# Side-chain swaps in an antibody Fv against a Myroides adenylyltransferase/cytidyltransferase

The starting design is an antibody Fv modelled against an adenylyltransferase/cytidyltransferase family protein from Myroides. All structures and outcomes here are computed, and none has been measured.

Target sequence, possibly one domain of the protein: MKTGITFIAFDHLHAGYISMLEEAKSQCDYLIVGLQTNPNNKKDYKVLTPKSLVERYIQLNACKYVDEIVPYITDQDLEDIMCSFNIDVRIIGEEYKGKNFTAKSYCLKKGIEIYYNKR

Starting Fv: VH: EVQLQESGPSLVKPSQTLSLTCSVTGDSIDEAYRNWIRKFPGNKLEYMGYIFAFDYTLYNPSLKSRISITRDTSKNQYYLQLNSVTTEDTATYYCARSESLGRFDYWGQGTTLTVSS VL: DVLMTQTPLSLPVSLGDQASISCRSSQSLVNSKGDNLLEWYLQKPGQSPKLLIYKASNRFSGVPDRFSGSGSGTDFTLKISRVEAEDLGVYYCFQSRHRPVTFGAGTKLELK

Co-folded model of the target and the binder:
Amino acid sequence: MKTGITFIAFDHLHAGYISMLEEAKSQCDYLIVGLQTNPNNKKDYKVLTPKSLVERYIQLNACKYVDEIVPYITDQDLEDIMCSFNIDVRIIGEEYKGKNFTAKSYCLKKGIEIYYNKR
Amino acid sequence: EVQLQESGPSLVKPSQTLSLTCSVTGDSIDEAYRNWIRKFPGNKLEYMGYIFAFDYTLYNPSLKSRISITRDTSKNQYYLQLNSVTTEDTATYYCARSESLGRFDYWGQGTTLTVSS
Amino acid sequence: DVLMTQTPLSLPVSLGDQASISCRSSQSLVNSKGDNLLEWYLQKPGQSPKLLIYKASNRFSGVPDRFSGSGSGTDFTLKISRVEAEDLGVYYCFQSRHRPVTFGAGTKLELK
Repeated sequence: MKTGITFIAFDHLHAGYISMLEEAKSQCDYLIVGLQTNPNNKKDYKVLTPKSLVERYIQLNACKYVDEIVPYITDQDLEDIMCSFNIDVRIIGEEYKGKNFTAKSYCLKKGIEIYYNKR
Repeated sequence: EVQLQESGPSLVKPSQTLSLTCSVTGDSIDEAYRNWIRKFPGNKLEYMGYIFAFDYTLYNPSLKSRISITRDTSKNQYYLQLNSVTTEDTATYYCARSESLGRFDYWGQGTTLTVSS
Repeated sequence: DVLMTQTPLSLPVSLGDQASISCRSSQSLVNSKGDNLLEWYLQKPGQSPKLLIYKASNRFSGVPDRFSGSGSGTDFTLKISRVEAEDLGVYYCFQSRHRPVTFGAGTKLELK
């Protein structure tokens, strides 16, 4: 079983996000999605999120490509999640190709495949 | 004002289940990690685990077979159960709030629980 | 598990002394952003632990500036420039970089 993971912060699950999740699911047998629970409290990023966590969870849970949802708050939590699951592929947007991102070095050290989602 | 308060029995017999409650005021338990930490006689601290949004839990592997952390958001409370206790589980138990693993910014007063026959 | 070794375990002082407490981890506490995920807590007699320092050197809100943290990687130090009576108690280092998250055994700061 190939386990994939991707991390998102959104206020509405637009068709664009659903398309990205479909592509992410095509890279694995089981897709874990890290859901940022309170982006406004995240110190490293400025994110406006007027919708409740419950609404975002319901939208994401209704998506047929999502097998498991793991909540997180900070970049350290993201790294902890990467360590807590047996991950085979990390899915991240193609805009990060050639750039650094949270837990990239961990993926490289552990031999976790990095897949760059197309837009 | 965020406040946390532990409650439960002060004495439990060996082989029984320890059950404690953390009551939270001034904060919604949905919006932070809800942790349990204990201090043994001799002042050693041990992180036990947390519960978070959507009942997601994470436990110290040393306790994983015996520990359960649950919550009731309608009461703004979360709970610790520790099965099959021994005298080595005698400790002061704290509930604590954090926005990450670590950075425990609010703590309860602690409740001392003795495991003795 | 990451072992957190504190020295000394007991530190007798006179009020006004400078105090220094060491914490050594068995693994690096640096995350991918270069932050050291090391914290210091103080537990005064009859009280709950309180956060003093996070990310090795950042004072938590309301913590006096006589407390300073330093170090990186595996070696960390907490310094108190002038010990006051309210500073007495047990100091713990704590790491959140590796699971399970772990505390040091504590350093008791007490009067001579």

HC and LC mark the binder's heavy and light chains, each numbered sequentially, and residues without a prefix belong to the target.

The heavy chain covers a largely hydrophobic surface. In CDR-H2, HC Phe52, HC Ala53, HC Phe54 and HC Tyr56 gather around Pro71 on a target strand, with HC Phe54 reaching helix residues Leu53 and Tyr57. HC Tyr33 rests on Ile73 and hydrogen-bonds to Asp77, while HC Leu101 lies against Asp80.

The light chain faces an acidic stretch. LC Lys33, LC Arg97 and LC Arg99 form salt bridges with Asp75, Glu79 and Asp80, respectively. LC Ser32 hydrogen-bonds to Glu79, and LC Leu37 leans on Gln76.

Each mutant is built on and compared with the parent sequence, meaning the best design up to that point.

## HC Tyr33 to Trp, HC Phe54 to Leu, HC Arg103 to Glu

Predicted affinity decreases with these swaps. The mutant has no reliable placement on the target, so its contacts are unknown. Tryptophan lacks the hydroxyl that HC Tyr33 can offer Asp77, and leucine removes the ring lying against Leu53, Tyr57 and Pro71. HC Arg103 has no consistent contact, though reversing its charge could disfavor an acidic site. Any of these may contribute.

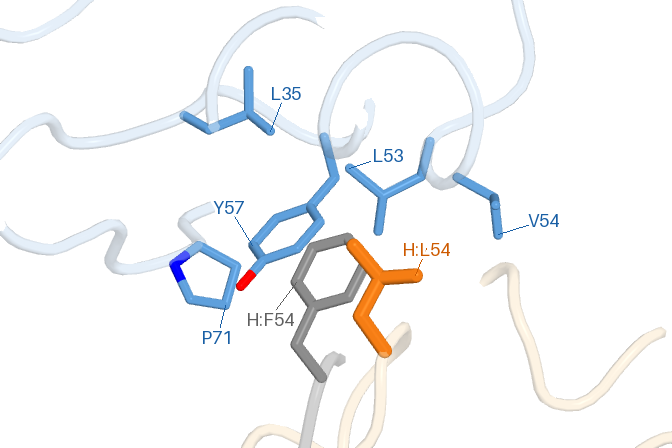
HC Phe54 to Leu, with the old side chain in gray, the new one in orange, and target residues Leu35, Leu53, Val54, Tyr57 and Pro71 in blue. Dashes in these pictures mark polar contacts in a single prediction; the text counts only contacts that most of the models share.

## HC Tyr56 to Phe, HC Leu101 to Arg, LC Val101 to Ser

This mutant is predicted to bind more weakly. In the parent sequence, HC Tyr56 covers Val70 and Pro71, HC Leu101 meets Asp80, and LC Val101 makes no lasting contact. Phenylalanine keeps the ring and arginine might seem suited to Asp80, but the model finds no dependable binding geometry. The old contacts do not single out a cause.

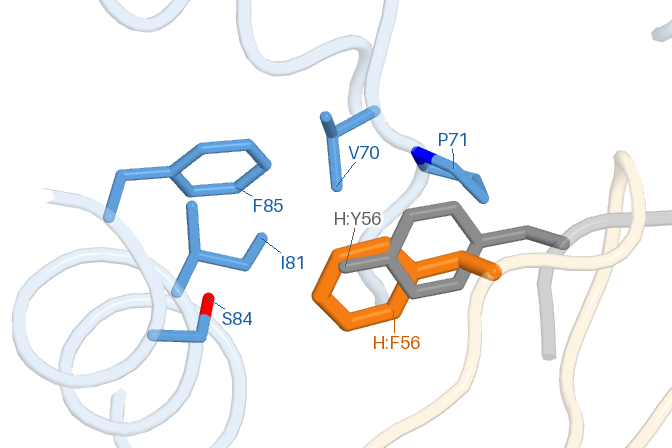
HC Tyr56 to Phe, shown with Val70, Pro71, Ile81, Ser84 and Phe85.

## HC Phe54 to Ile, HC Leu101 to Ala, LC Arg99 to His

The combination ranks lower, and its position on the target is uncertain. Each swap shortens a contacting side chain. Isoleucine offers less surface to Leu53 and Tyr57, alanine may fall short of Asp80, and a mostly uncharged histidine is a poor substitute for an arginine that pairs with Asp80 and hydrogen-bonds to Ser84. Their individual effects cannot be separated.

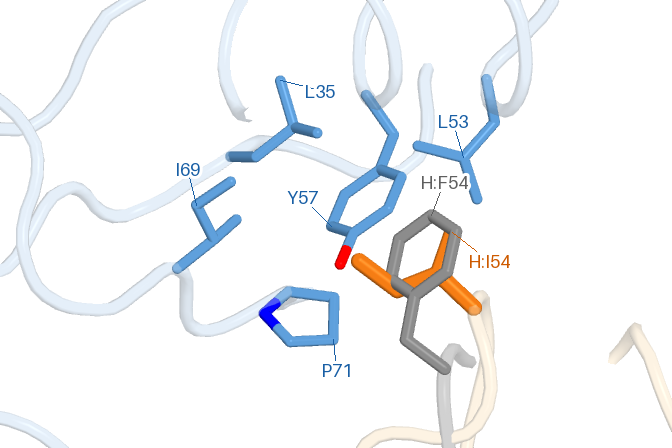
HC Phe54 to Ile, alongside Leu35, Leu53, Tyr57, Ile69 and Pro71.

## HC Tyr56 to Asp

On its own, this swap is predicted to be deleterious. The tyrosine lies over Val70 and Pro71, whereas the aspartate mutant cannot be placed with confidence. A short carboxylate probably covers these nonpolar residues poorly and sheds water without gaining a partner.

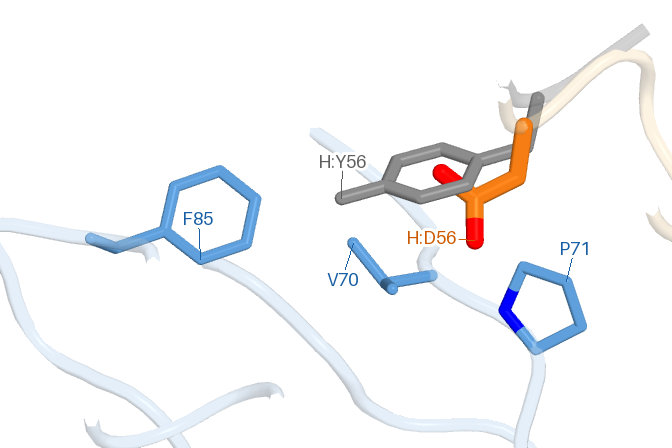
HC Tyr56 to Asp, near Val70, Pro71 and Phe85.

## HC Phe54 to Met

With methionine here, the Fv is expected to be a weaker binder. No trustworthy pose emerges to replace the phenylalanine's contacts with Leu53, Tyr57 and Pro71. Methionine is also hydrophobic, which suggests that this patch needs the broad, rigid face of a ring as well as nonpolar character.

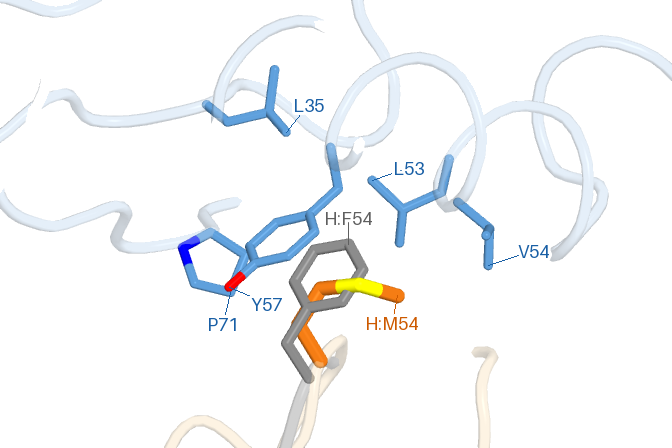
HC Phe54 to Met, with Leu35, Leu53, Val54, Tyr57 and Pro71.

## HC Ala32 to Leu

Predicted affinity increases, and this mutant becomes the parent sequence. The alanine in CDR-H1 has no regular contact with the target, while leucine just grazes Ile73. Elsewhere, the salt bridges from LC Arg97 to Glu79 and from LC Arg99 to Asp80 disappear. Extra nonpolar surface beside Ile73 may help, but so light a touch does not fully explain the gain.

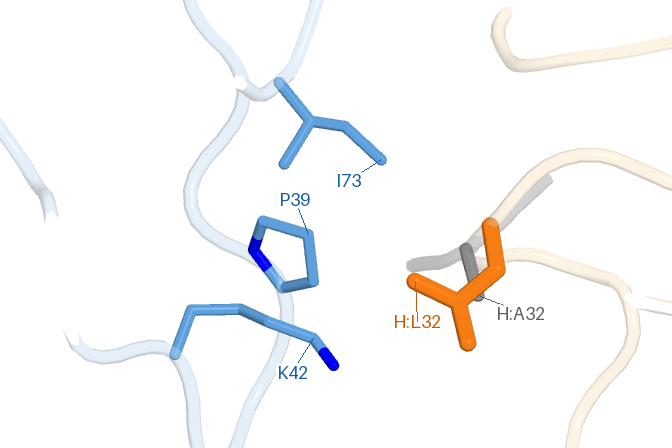
HC Ala32 to Leu, shown with Pro39, Lys42 and Ile73.

## HC Phe54 to Leu, LC Ser32 to Gly, LC Arg99 to His

This mutant ranks far lower and has no well-defined pose. HC Phe54, now against Leu53, Val54 and Tyr57, gives up its ring. LC Ser32, which hydrogen-bonds to Glu79 and the backbone of Ala103, loses its hydroxyl. Histidine may not reach Asp80 and Ser84 as LC Arg99 does. Disturbing both halves of the interface plausibly explains the size of the drop, though no one swap can be blamed.

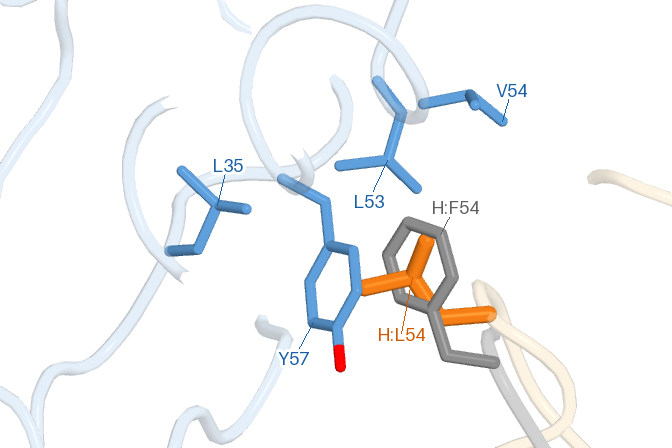
HC Phe54 to Leu, beside Leu35, Leu53, Val54 and Tyr57.

## HC Ser100 to Gly

The glycine mutant is predicted to bind more weakly. HC Ser100 only brushes Thr74, Gln76 and Asp77, yet without it the model cannot settle the Fv on the target. Such faint contacts explain little, and added flexibility in CDR-H3 is one possible cause.

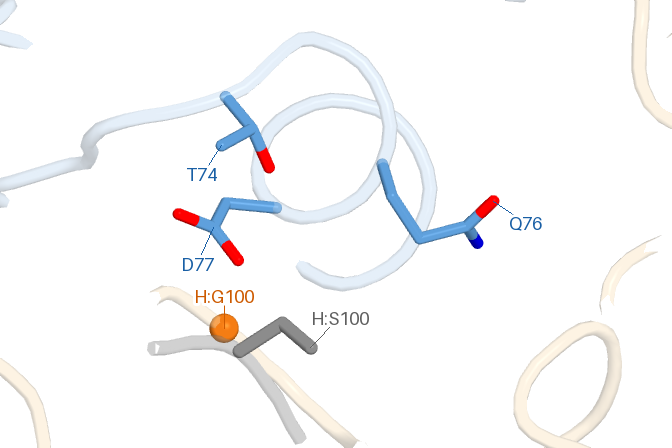
HC Ser100 to Gly, with Thr74, Gln76 and Asp77.

## HC Leu32 to Val, HC Tyr56 to Ile, HC Glu99 to Leu

Predicted affinity decreases sharply, and the binding geometry becomes unreliable. Valine shortens a side chain that only just reaches Ile73, and isoleucine takes the aromatic ring off Val70 and Pro71. Leucine replaces a glutamate at the fringe of Ile73, Thr74 and Asp77. The ring's contacts are the most substantial at stake, but this mutant does not isolate their role.

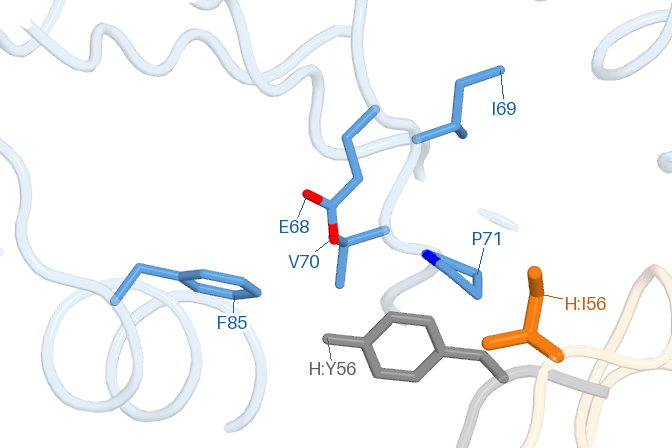
HC Tyr56 to Ile, shown with Glu68, Ile69, Val70, Pro71 and Phe85.

## HC Phe54 to Trp

This swap is predicted to be neutral and is not carried forward. Phenylalanine contacts Leu53, Val54 and Tyr57. Tryptophan keeps Leu53 and Tyr57, extends to Leu35, Ile69, Val70 and Pro71, and hydrogen-bonds to the Ile69 backbone. HC Tyr56 gains a hydrogen bond to Glu68, while HC Phe52 comes away from Tyr72.

The gains and losses may cancel. Set beside the methionine mutant, this result suggests that the patch favors an aromatic ring, with no net reward for a larger one.

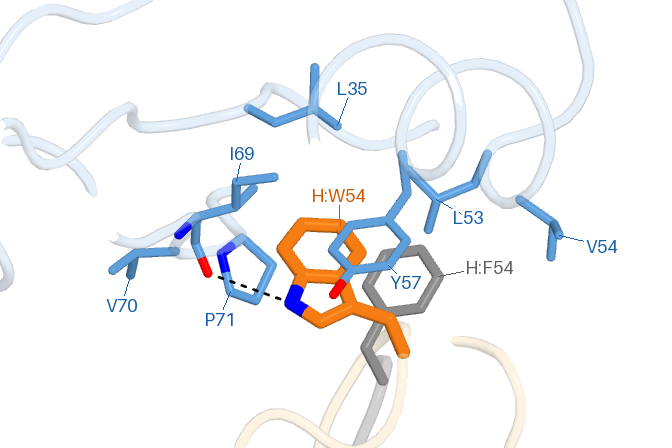
HC Phe54 to Trp, among Leu35, Leu53, Val54, Tyr57, Ile69, Val70 and Pro71.

## HC Tyr33 to Asn

The asparagine mutant is expected to be a much weaker binder. Tyrosine both rests against Ile73 and hydrogen-bonds to Asp77, and the Fv has no convincing placement after the swap. Asparagine can donate a hydrogen bond, but it is probably too short to make this one and has little surface for Ile73.

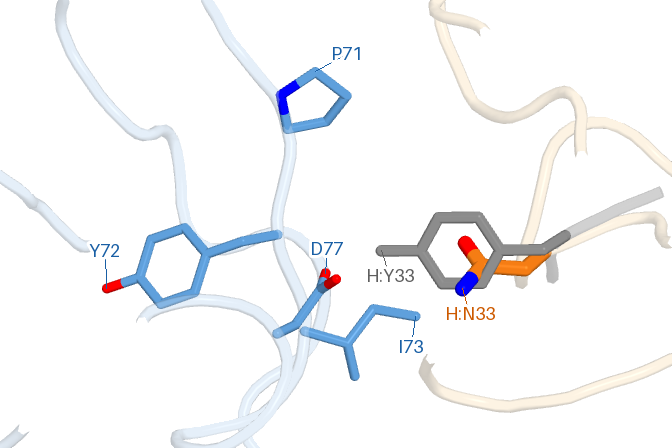
HC Tyr33 to Asn, with Pro71, Tyr72, Ile73 and Asp77.

## LC Arg99 to Lys

Lysine here is predicted to be strongly deleterious. In the parent sequence, the arginine lies along Asp80 and Ser84 and hydrogen-bonds to the serine, while the mutant's contacts cannot be established. Because the charge is unchanged, the likely difference is arginine's longer reach and its flat guanidinium group, which donates hydrogen bonds in several directions.

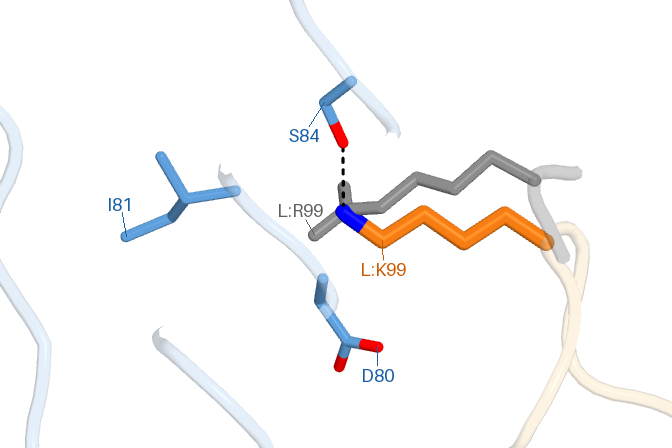
LC Arg99 to Lys, near Asp80, Ile81 and Ser84.

## HC Leu58 to Arg

This mutant is predicted to bind far more tightly and takes over as the parent sequence. The leucine in CDR-H2 has no persistent contact, whereas arginine forms a salt bridge with Asp80 and a hydrogen bond to Ser84. The salt bridges from LC Arg97 to Glu79 and from LC Arg99 to Asp80 also return.

Both chains now engage Asp80. A long cationic side chain appears to put an idle position to work on the acidic helix, and it may steady the light chain there too.

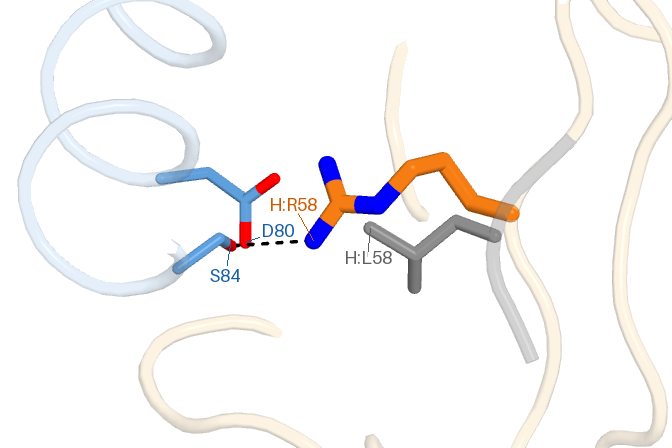
HC Leu58 to Arg, with Asp80 and Ser84.

## HC Glu99 to Gly, HC Leu101 to Met, LC Lys33 to Asn

Together these swaps rank higher, and all are carried into the parent sequence. HC Gly99 skims Tyr45, Ile73, Thr74 and Asp77, as the glutamate does. HC Leu101 lightly touches Asp77 and Asp80, while HC Met101 hydrogen-bonds through its backbone to Gln76 and Asp77. LC Asn33 gives up the lysine's salt bridge to Asp75 and makes only glancing contact with Glu79.

Removing a negative charge near Asp77 may ease repulsion, and glycine may let CDR-H3 present its backbone to the helix. The credit cannot be assigned to any one swap.

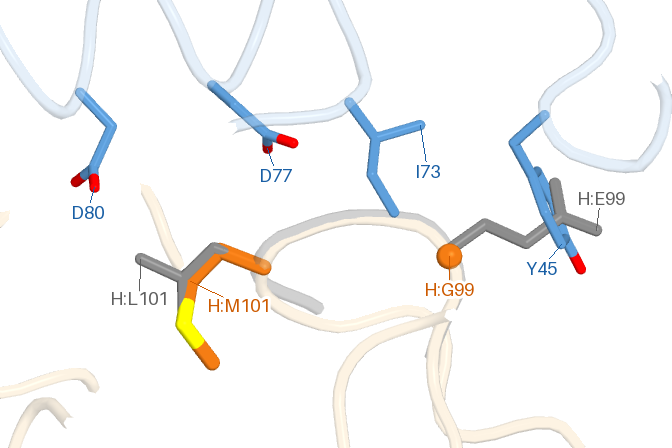
HC Glu99 to Gly and HC Leu101 to Met, shown with Tyr45, Ile73, Asp77 and Asp80.

## HC Tyr56 to Glu

Predicted affinity decreases steeply, so the parent sequence stands. The tyrosine still covers Val70 and Pro71, and the glutamate mutant yields no credible pose. As with aspartate, a carboxylate seems ill suited to this nonpolar surface despite its extra length, and nearby Glu68 may repel it.

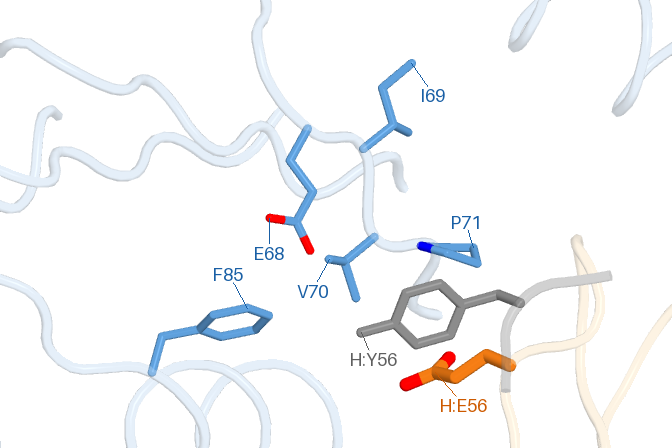
HC Tyr56 to Glu, beside Glu68, Ile69, Val70, Pro71 and Phe85.

## The final design

The best design carries HC Leu32, HC Arg58, HC Gly99, HC Met101 and LC Asn33. It ranks far higher than the start, with moderate confidence in its predicted interface. At the edge of the site, HC Leu32 now rests on Tyr45, HC Asp105 hydrogen-bonds to that tyrosine, and HC Glu31 lies against Leu48.

Final Fv: VH: EVQLQESGPSLVKPSQTLSLTCSVTGDSIDELYRNWIRKFPGNKLEYMGYIFAFDYTRYNPSLKSRISITRDTSKNQYYLQLNSVTTEDTATYYCARSGSMGRFDYWGQGTTLTVSS VL: DVLMTQTPLSLPVSLGDQASISCRSSQSLVNSNGDNLLEWYLQKPGQSPKLLIYKASNRFSGVPDRFSGSGSGTDFTLKISRVEAEDLGVYYCFQSRHRPVTFGAGTKLELK

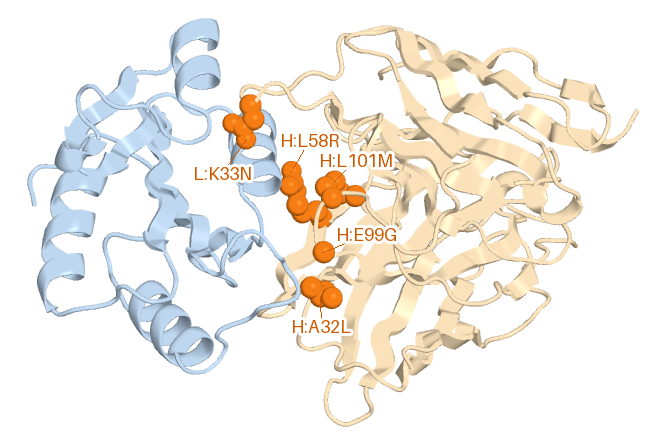
The whole final complex, with the target in pale blue, the binder in pale orange, and side chains that differ from the start as orange spheres.

## What this target wants from a binder

On the hydrophobic surface around Pro71, the predictions favor aromatic rings. That means phenylalanine or tryptophan at HC 54 against Leu53 and Tyr57, tyrosine at HC 56 over Val70 and Pro71, and tyrosine at HC 33 spanning Ile73 and Asp77. HC Phe52 also packs here, though it is never varied, and leucine is preferred to alanine at HC 32.

Along the acidic helix, they favor arginine at HC 58 and LC 99 for Asp80 and Ser84, with LC Arg97 and LC Ser32 engaging Glu79. Backbone hydrogen bonds from CDR-H3 to Gln76 and Asp77 accompany a combined gain in which the Asp75 salt bridge is given up.

The predictions argue against acidic side chains at HC 56, methionine at HC 54, asparagine at HC 33, glycine at HC 100 and lysine at LC 99. Leucine and isoleucine at HC 54 also look unpromising, although they appear only alongside other swaps.